Biochemist: The target is a tetratricopeptide repeat protein from Bacteroidota.

Its sequence is: MASFERIEQIKTFLEKTPEDAFLNYALAIEYIALNKDDEAKSIFVKLIEVQPDYFATYYHLAKLYEREANDSKAIATYEAGINVTKRLGEKHALSELSAALEELTF

The starting minibinder is: MSEEEYTEEERRELIRLLIEYFIILKEAQERGEISDDDRQALRDLKREIQRFASPAELLREAIDEVLEALEEQ

Where is the site?

Structural biologist: Mostly on the target's helices, around F13, F22, L23, Y25 and I29, with charged residues such as R6, D20 and E30 nearby. All structures and outcomes here are computed, with binding judged from modelled complexes rather than measured. Each variant is compared with the incumbent, the best design so far, and its substitutions carry forward only if it does better.

Biochemist: If we make E4->R and L18->S in the binder, do we lose affinity?

Structural biologist: Yes, predicted affinity falls sharply. E4, in the opening loop, hydrogen-bonds to target H92, whereas arginine only grazes target E96. In helix 1, serine gives up most of L18's hydrophobic contact with target F22. Either loss could be responsible.

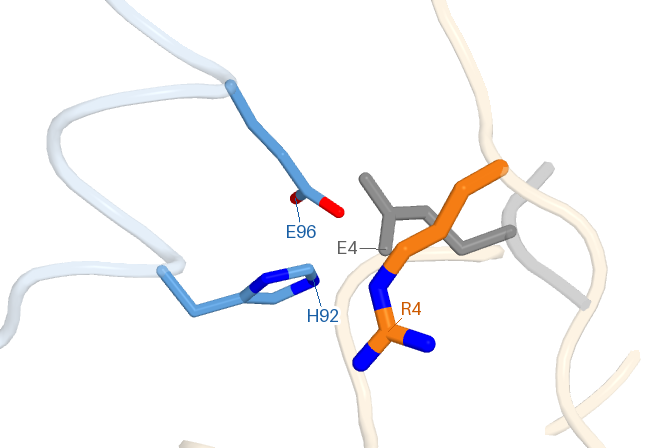
Binder E4->R near target H92 and E96, with the old side chain gray, the new one orange and target residues blue. These views use one predicted model apiece and draw its polar contacts as dashes; the discussion ignores those that don't recur across predictions.

Biochemist: Rate Q29->I as positive, negative, or null for affinity.

Structural biologist: Null, most likely, in the model. This helix 1 glutamine hydrogen-bonds to the backbone of target T12. Isoleucine cannot, but it lies against target F13 and K16, perhaps an even trade. The starting design remains the incumbent.

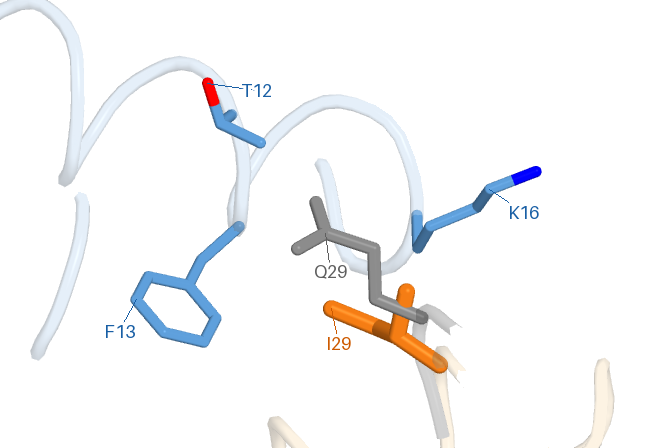
Binder Q29->I with target T12, F13 and K16.

Biochemist: I'm planning to introduce L67->Q. What happens to binding?

Structural biologist: Predicted binding drops steeply. L67, in helix 3, rests against target Q9, and with glutamine the complex cannot be placed reliably. A nonpolar side chain seems to matter here, even beside a polar partner.

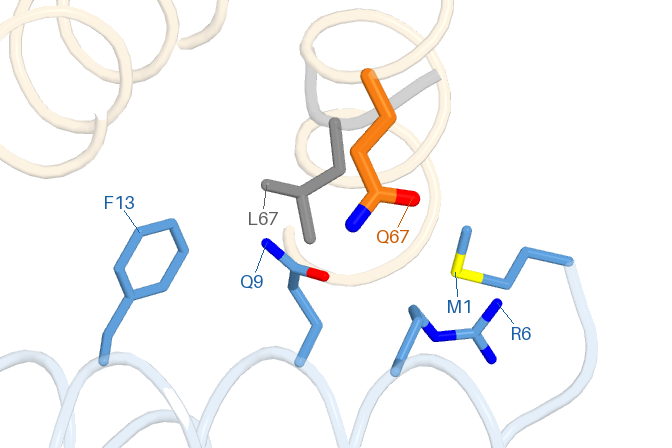
Binder L67->Q with target M1, R6, Q9 and F13.

Biochemist: Do M1->F and L18->V cost us affinity?

Structural biologist: Yes, it is predicted to fall. The binder's M1 only brushes target Y59, and phenylalanine finds no lasting partner. Valine, shorter than leucine, hardly reaches target F22. That lost packing is a plausible cause, though it is not isolated.

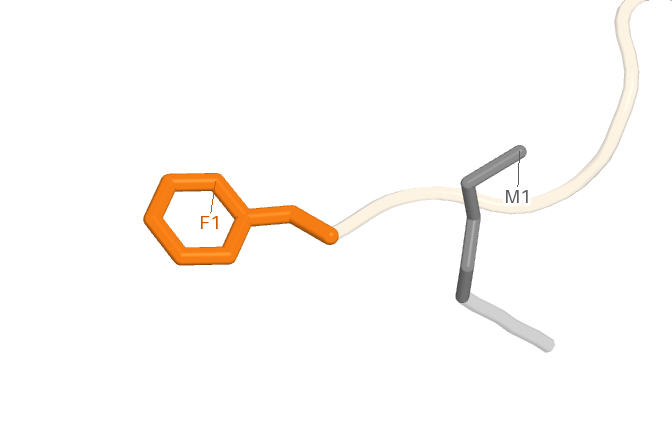
Binder M1->F, with the old binder overlaid on the new pose and no target residue near enough to draw.

Biochemist: How would you rate R60->F with L67->I?

Structural biologist: Negative, the prediction says. In helix 3, phenylalanine keeps R60's packing against target I29, E30 and A33 and removes a like charge near target R6, but forfeits the salt bridge to E30. Isoleucine still meets target Q9 and adds R6. Binder S54 also loses its hydrogen bonds to target H60 and E96, so lost polar pairings may outweigh the extra packing.

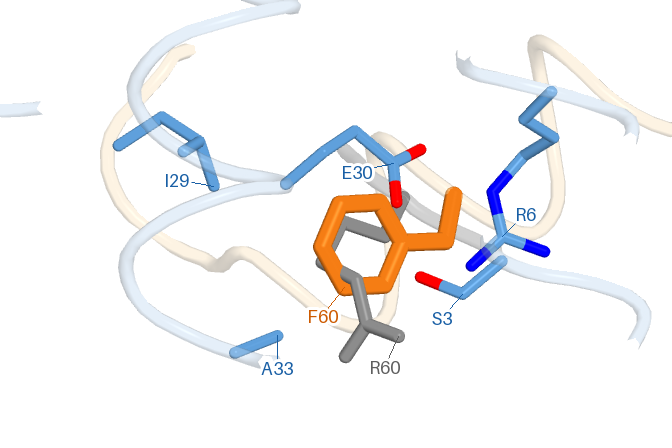
Binder R60->F with target R6, I29, E30 and A33.

Biochemist: Suppose I introduce Y21->L. What does binding do?

Structural biologist: It decreases greatly in the model. Y21, in helix 1, hydrogen-bonds to target D20 while its ring lies against target F22 and L23. Leucine holds no consistent contact and the binder docks differently, suggesting that tyrosine helps set the orientation.

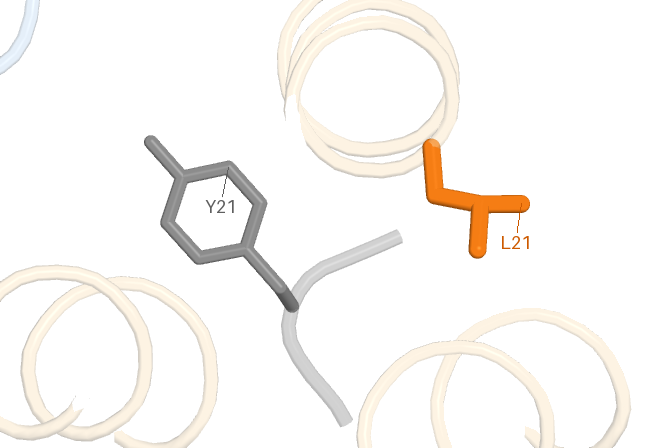
Binder Y21->L, with the old binder overlaid on the new pose and no target residue within drawing range.

Biochemist: If we make Q50->N and E68->D, does affinity suffer?

Structural biologist: Yes, computed affinity falls. Both side chains shorten by a carbon. In helix 2, asparagine keeps Q50's packing on target Y54 and F55 and its hydrogen bond to the A56 backbone, but loses the one to the F55 backbone. In helix 3, aspartate leaves target M1 for a salt bridge with target R6. Reach may matter at either position.

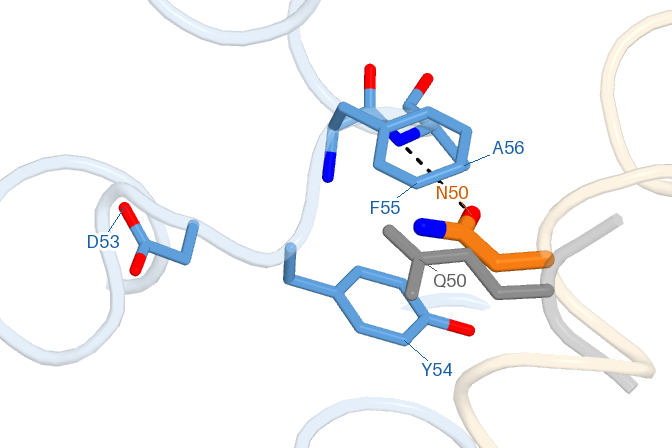
Binder Q50->N with target D53, Y54, F55 and A56.

Biochemist: Positive, negative, or null for R51->Y with I63->F?

Structural biologist: Strongly negative, as predicted, and the docking becomes uncertain. Tyrosine cannot replace the salt bridge from R51, in helix 2, to target E90. I63, in helix 3, fits against target R6 and F22, where a ring might be too bulky.

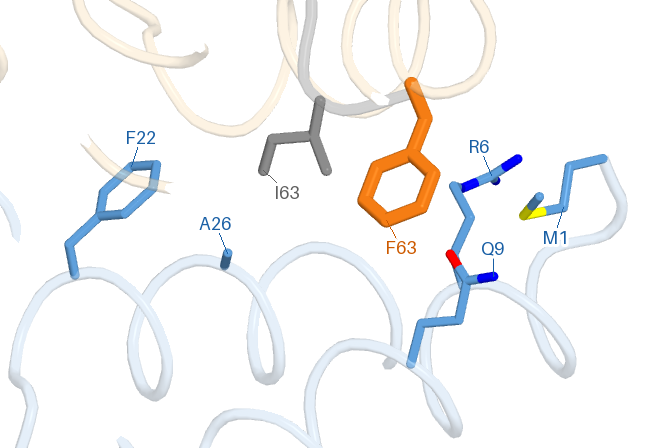
Binder I63->F with target R6, Q9, F22 and A26.

Biochemist: I plan on F22->Y and A56->L. What happens to binding?

Structural biologist: A large decrease is predicted. The binder's F22, in helix 1, sits against target F13, F22 and L23, and tyrosine does too. Leucine, in helix 3, keeps A56's contact with target I29 and adds target H60. Elsewhere, binder E71 loses its hydrogen bond to target Q9, but the contacts hardly explain so big a drop.

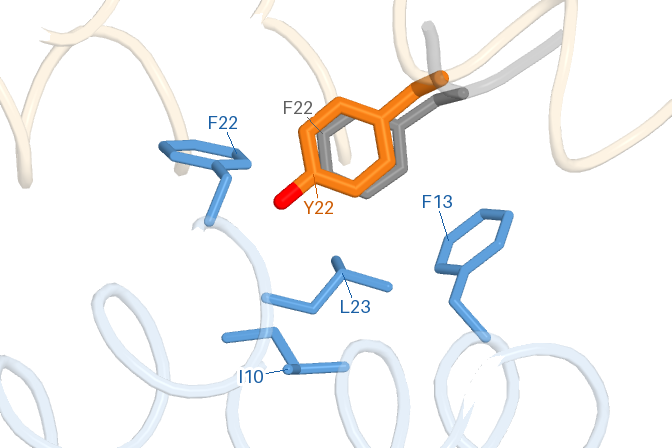
Binder F22->Y with target I10, F13, F22 and L23.

Biochemist: Would we lose affinity with R51->S and E71->Q?

Structural biologist: Yes, it is expected to fall. Serine abandons the salt bridge to target E90. Glutamine, late in helix 3, merely skims target M1 and Q9, where E71 made a hydrogen bond. Both substitutions remove a charge and a polar link, and their effects cannot be separated.

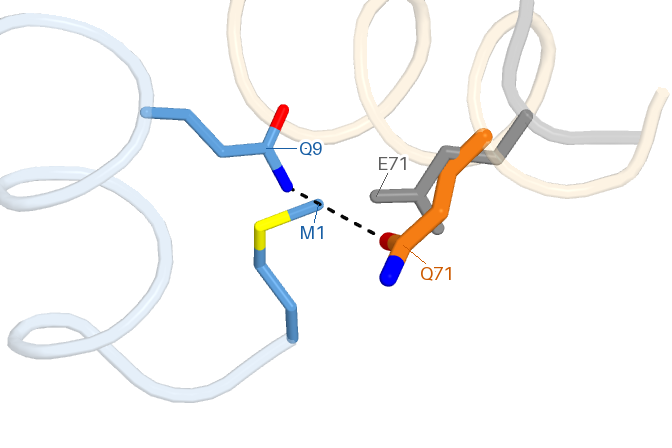
Binder E71->Q with target M1 and Q9.

Biochemist: Rate F22->L together with L25->I.

Structural biologist: Very negative in the prediction, with no trustworthy binding mode. These helix 1 neighbours both cover target F13 and L23. The replacements stay hydrophobic, but one drops the ring and the other branches closer to the backbone, so shape probably matters.

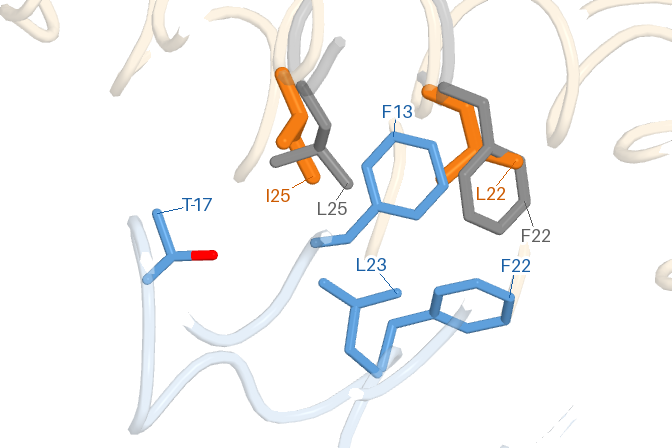
Binder F22->L and L25->I with target F13, T17, F22 and L23.

Biochemist: Next come Y21->F and L67->Y. How does binding respond?

Structural biologist: Modelled binding falls a long way, and the pose is unresolved. Phenylalanine lacks the hydroxyl that Y21 offers target D20, while tyrosine brings a large ring to where L67 meets target Q9. Either could unsettle the fit.

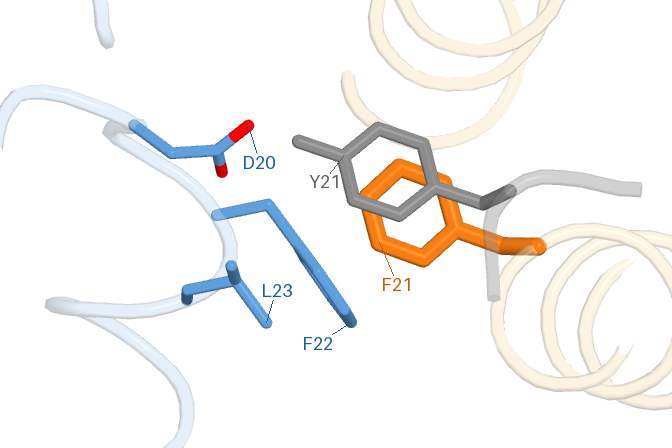
Binder Y21->F with target D20, F22 and L23.

Biochemist: If we make Y21->D and F22->I, do we lose affinity?

Structural biologist: Yes, heavily, by prediction. The binder shifts to another pose. Aspartate, which target D20 might repel, has no stable contact, and isoleucine retains target F22 but loses F13 and L23. This stretch of helix 1 seems to need its aromatic rings.

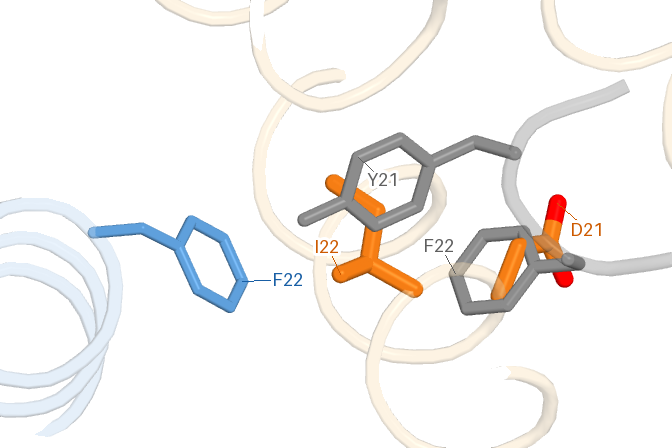
Binder Y21->D and F22->I near target F22, with the old binder overlaid on the new pose.

Biochemist: Is Q29->T positive, negative, or null?

Structural biologist: Most likely null for predicted affinity, so the incumbent stands. Threonine loses the hydrogen bond to target T12 and only lightly touches target F13 and K16. That bond looks dispensable, and isoleucine's packing was probably not needed to offset it.

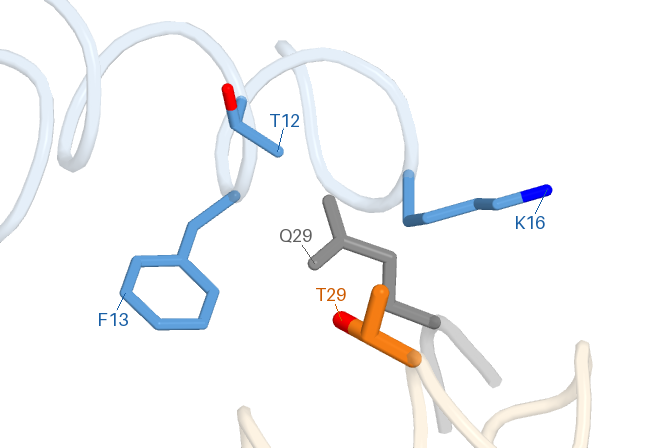
Binder Q29->T with target T12, F13 and K16.

Biochemist: I'm planning S2->Q and L18->F. What becomes of binding?

Structural biologist: It is predicted to weaken markedly, with no dependable placement of the binder. S2, in the opening loop, lies against target Y59 and hydrogen-bonds to it through the backbone, while L18 meets target F22. Both replacements are larger and might crowd those contacts.

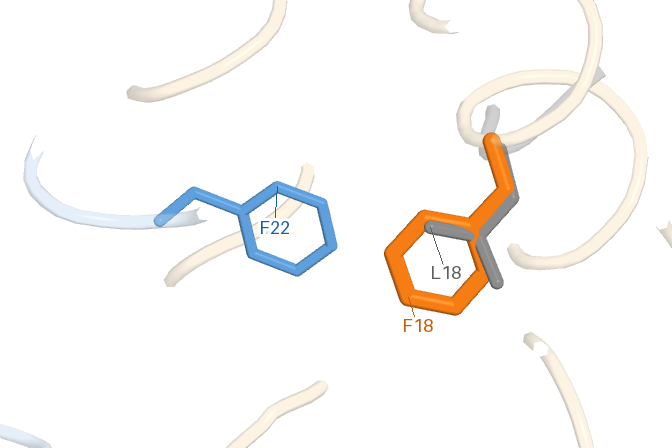
Binder L18->F with target F22.

Biochemist: Do we give up affinity with I23->S and K46->R?

Structural biologist: No, we are predicted to gain it, and this variant becomes the incumbent. Position 23, in helix 1, has no persistent target contact either way. In helix 2, arginine preserves K46's salt bridge to target D20 and its packing on target D20 and F22. Its broad guanidinium group may suit that spot, but the contacts are unchanged and neither substitution can take sole credit.

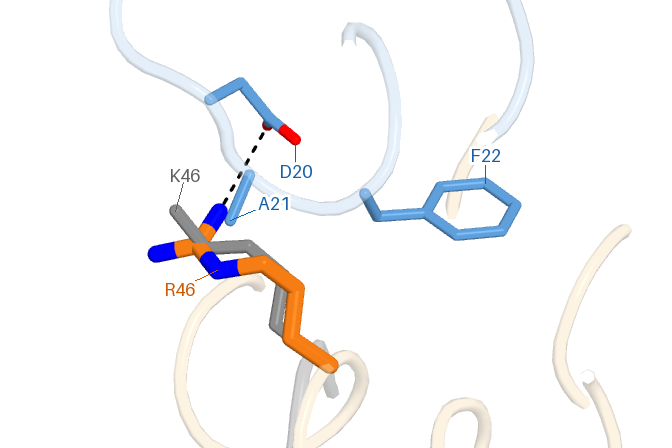
Binder K46->R with target D20, A21 and F22.

Biochemist: On that incumbent, rate A53->S.

Structural biologist: Positive, most likely, in the prediction, so it is kept too. In the loop between helices 2 and 3, serine retains the backbone hydrogen bond to target Y25 but loses alanine's packing against it. The contacts do not explain the gain.

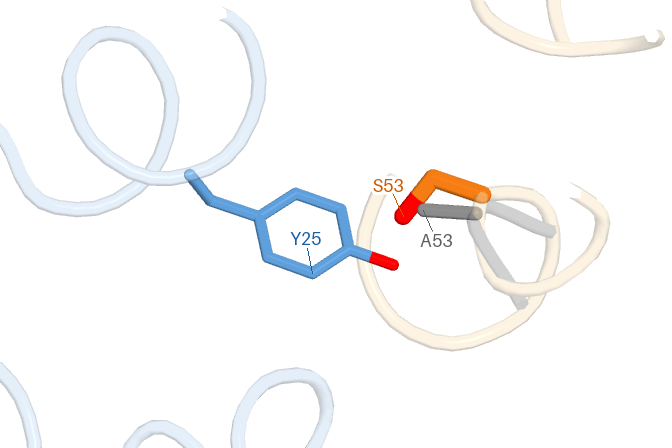
Binder A53->S with target Y25.

Biochemist: Which design is best overall?

Structural biologist: The one carrying I23->S, K46->R and A53->S. Its interface is modelled with confidence, and it is predicted to bind far better than the start.

Its sequence is: MSEEEYTEEERRELIRLLIEYFSILKEAQERGEISDDDRQALRDLRREIQRFSSPAELLREAIDEVLEALEEQ

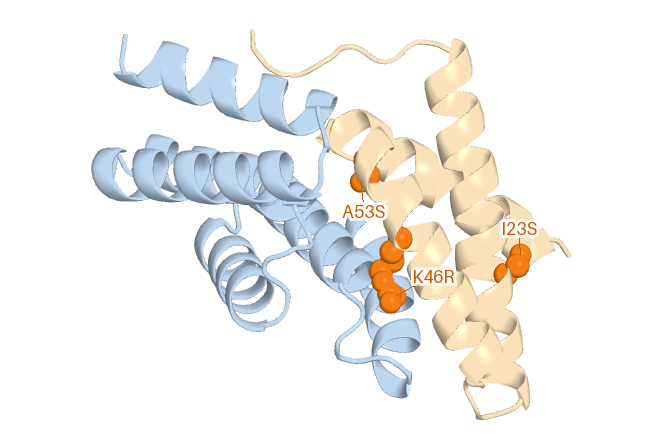
The final complex, with the target pale blue, the binder pale orange and the side chains that differ from the start as orange spheres.

Biochemist: So what does this target want from a binder?

Structural biologist: The predictions favor hydrophobic cover for target F13, F22 and L23, supplied by binder L18, Y21, F22 and L25, with Y21 also hydrogen-bonding to target D20. In helix 3, they favor aliphatic side chains at I63 and L67.

Around that core, they favor arginines at binder positions 46, 51 and 60, facing target D20, E90 and E30. Binder Q50 reaches the target backbone, and acidic D64, E68 and E71 meet target R6, M1 and Q9. Serine is preferred at binder position 53, while 29 is tolerant.

The clearest things to avoid are leucine at binder position 21 and glutamine at 67. Reshaping the other core residues, shortening polar side chains or removing salt bridges also looks unfavorable, though that evidence comes from paired substitutions.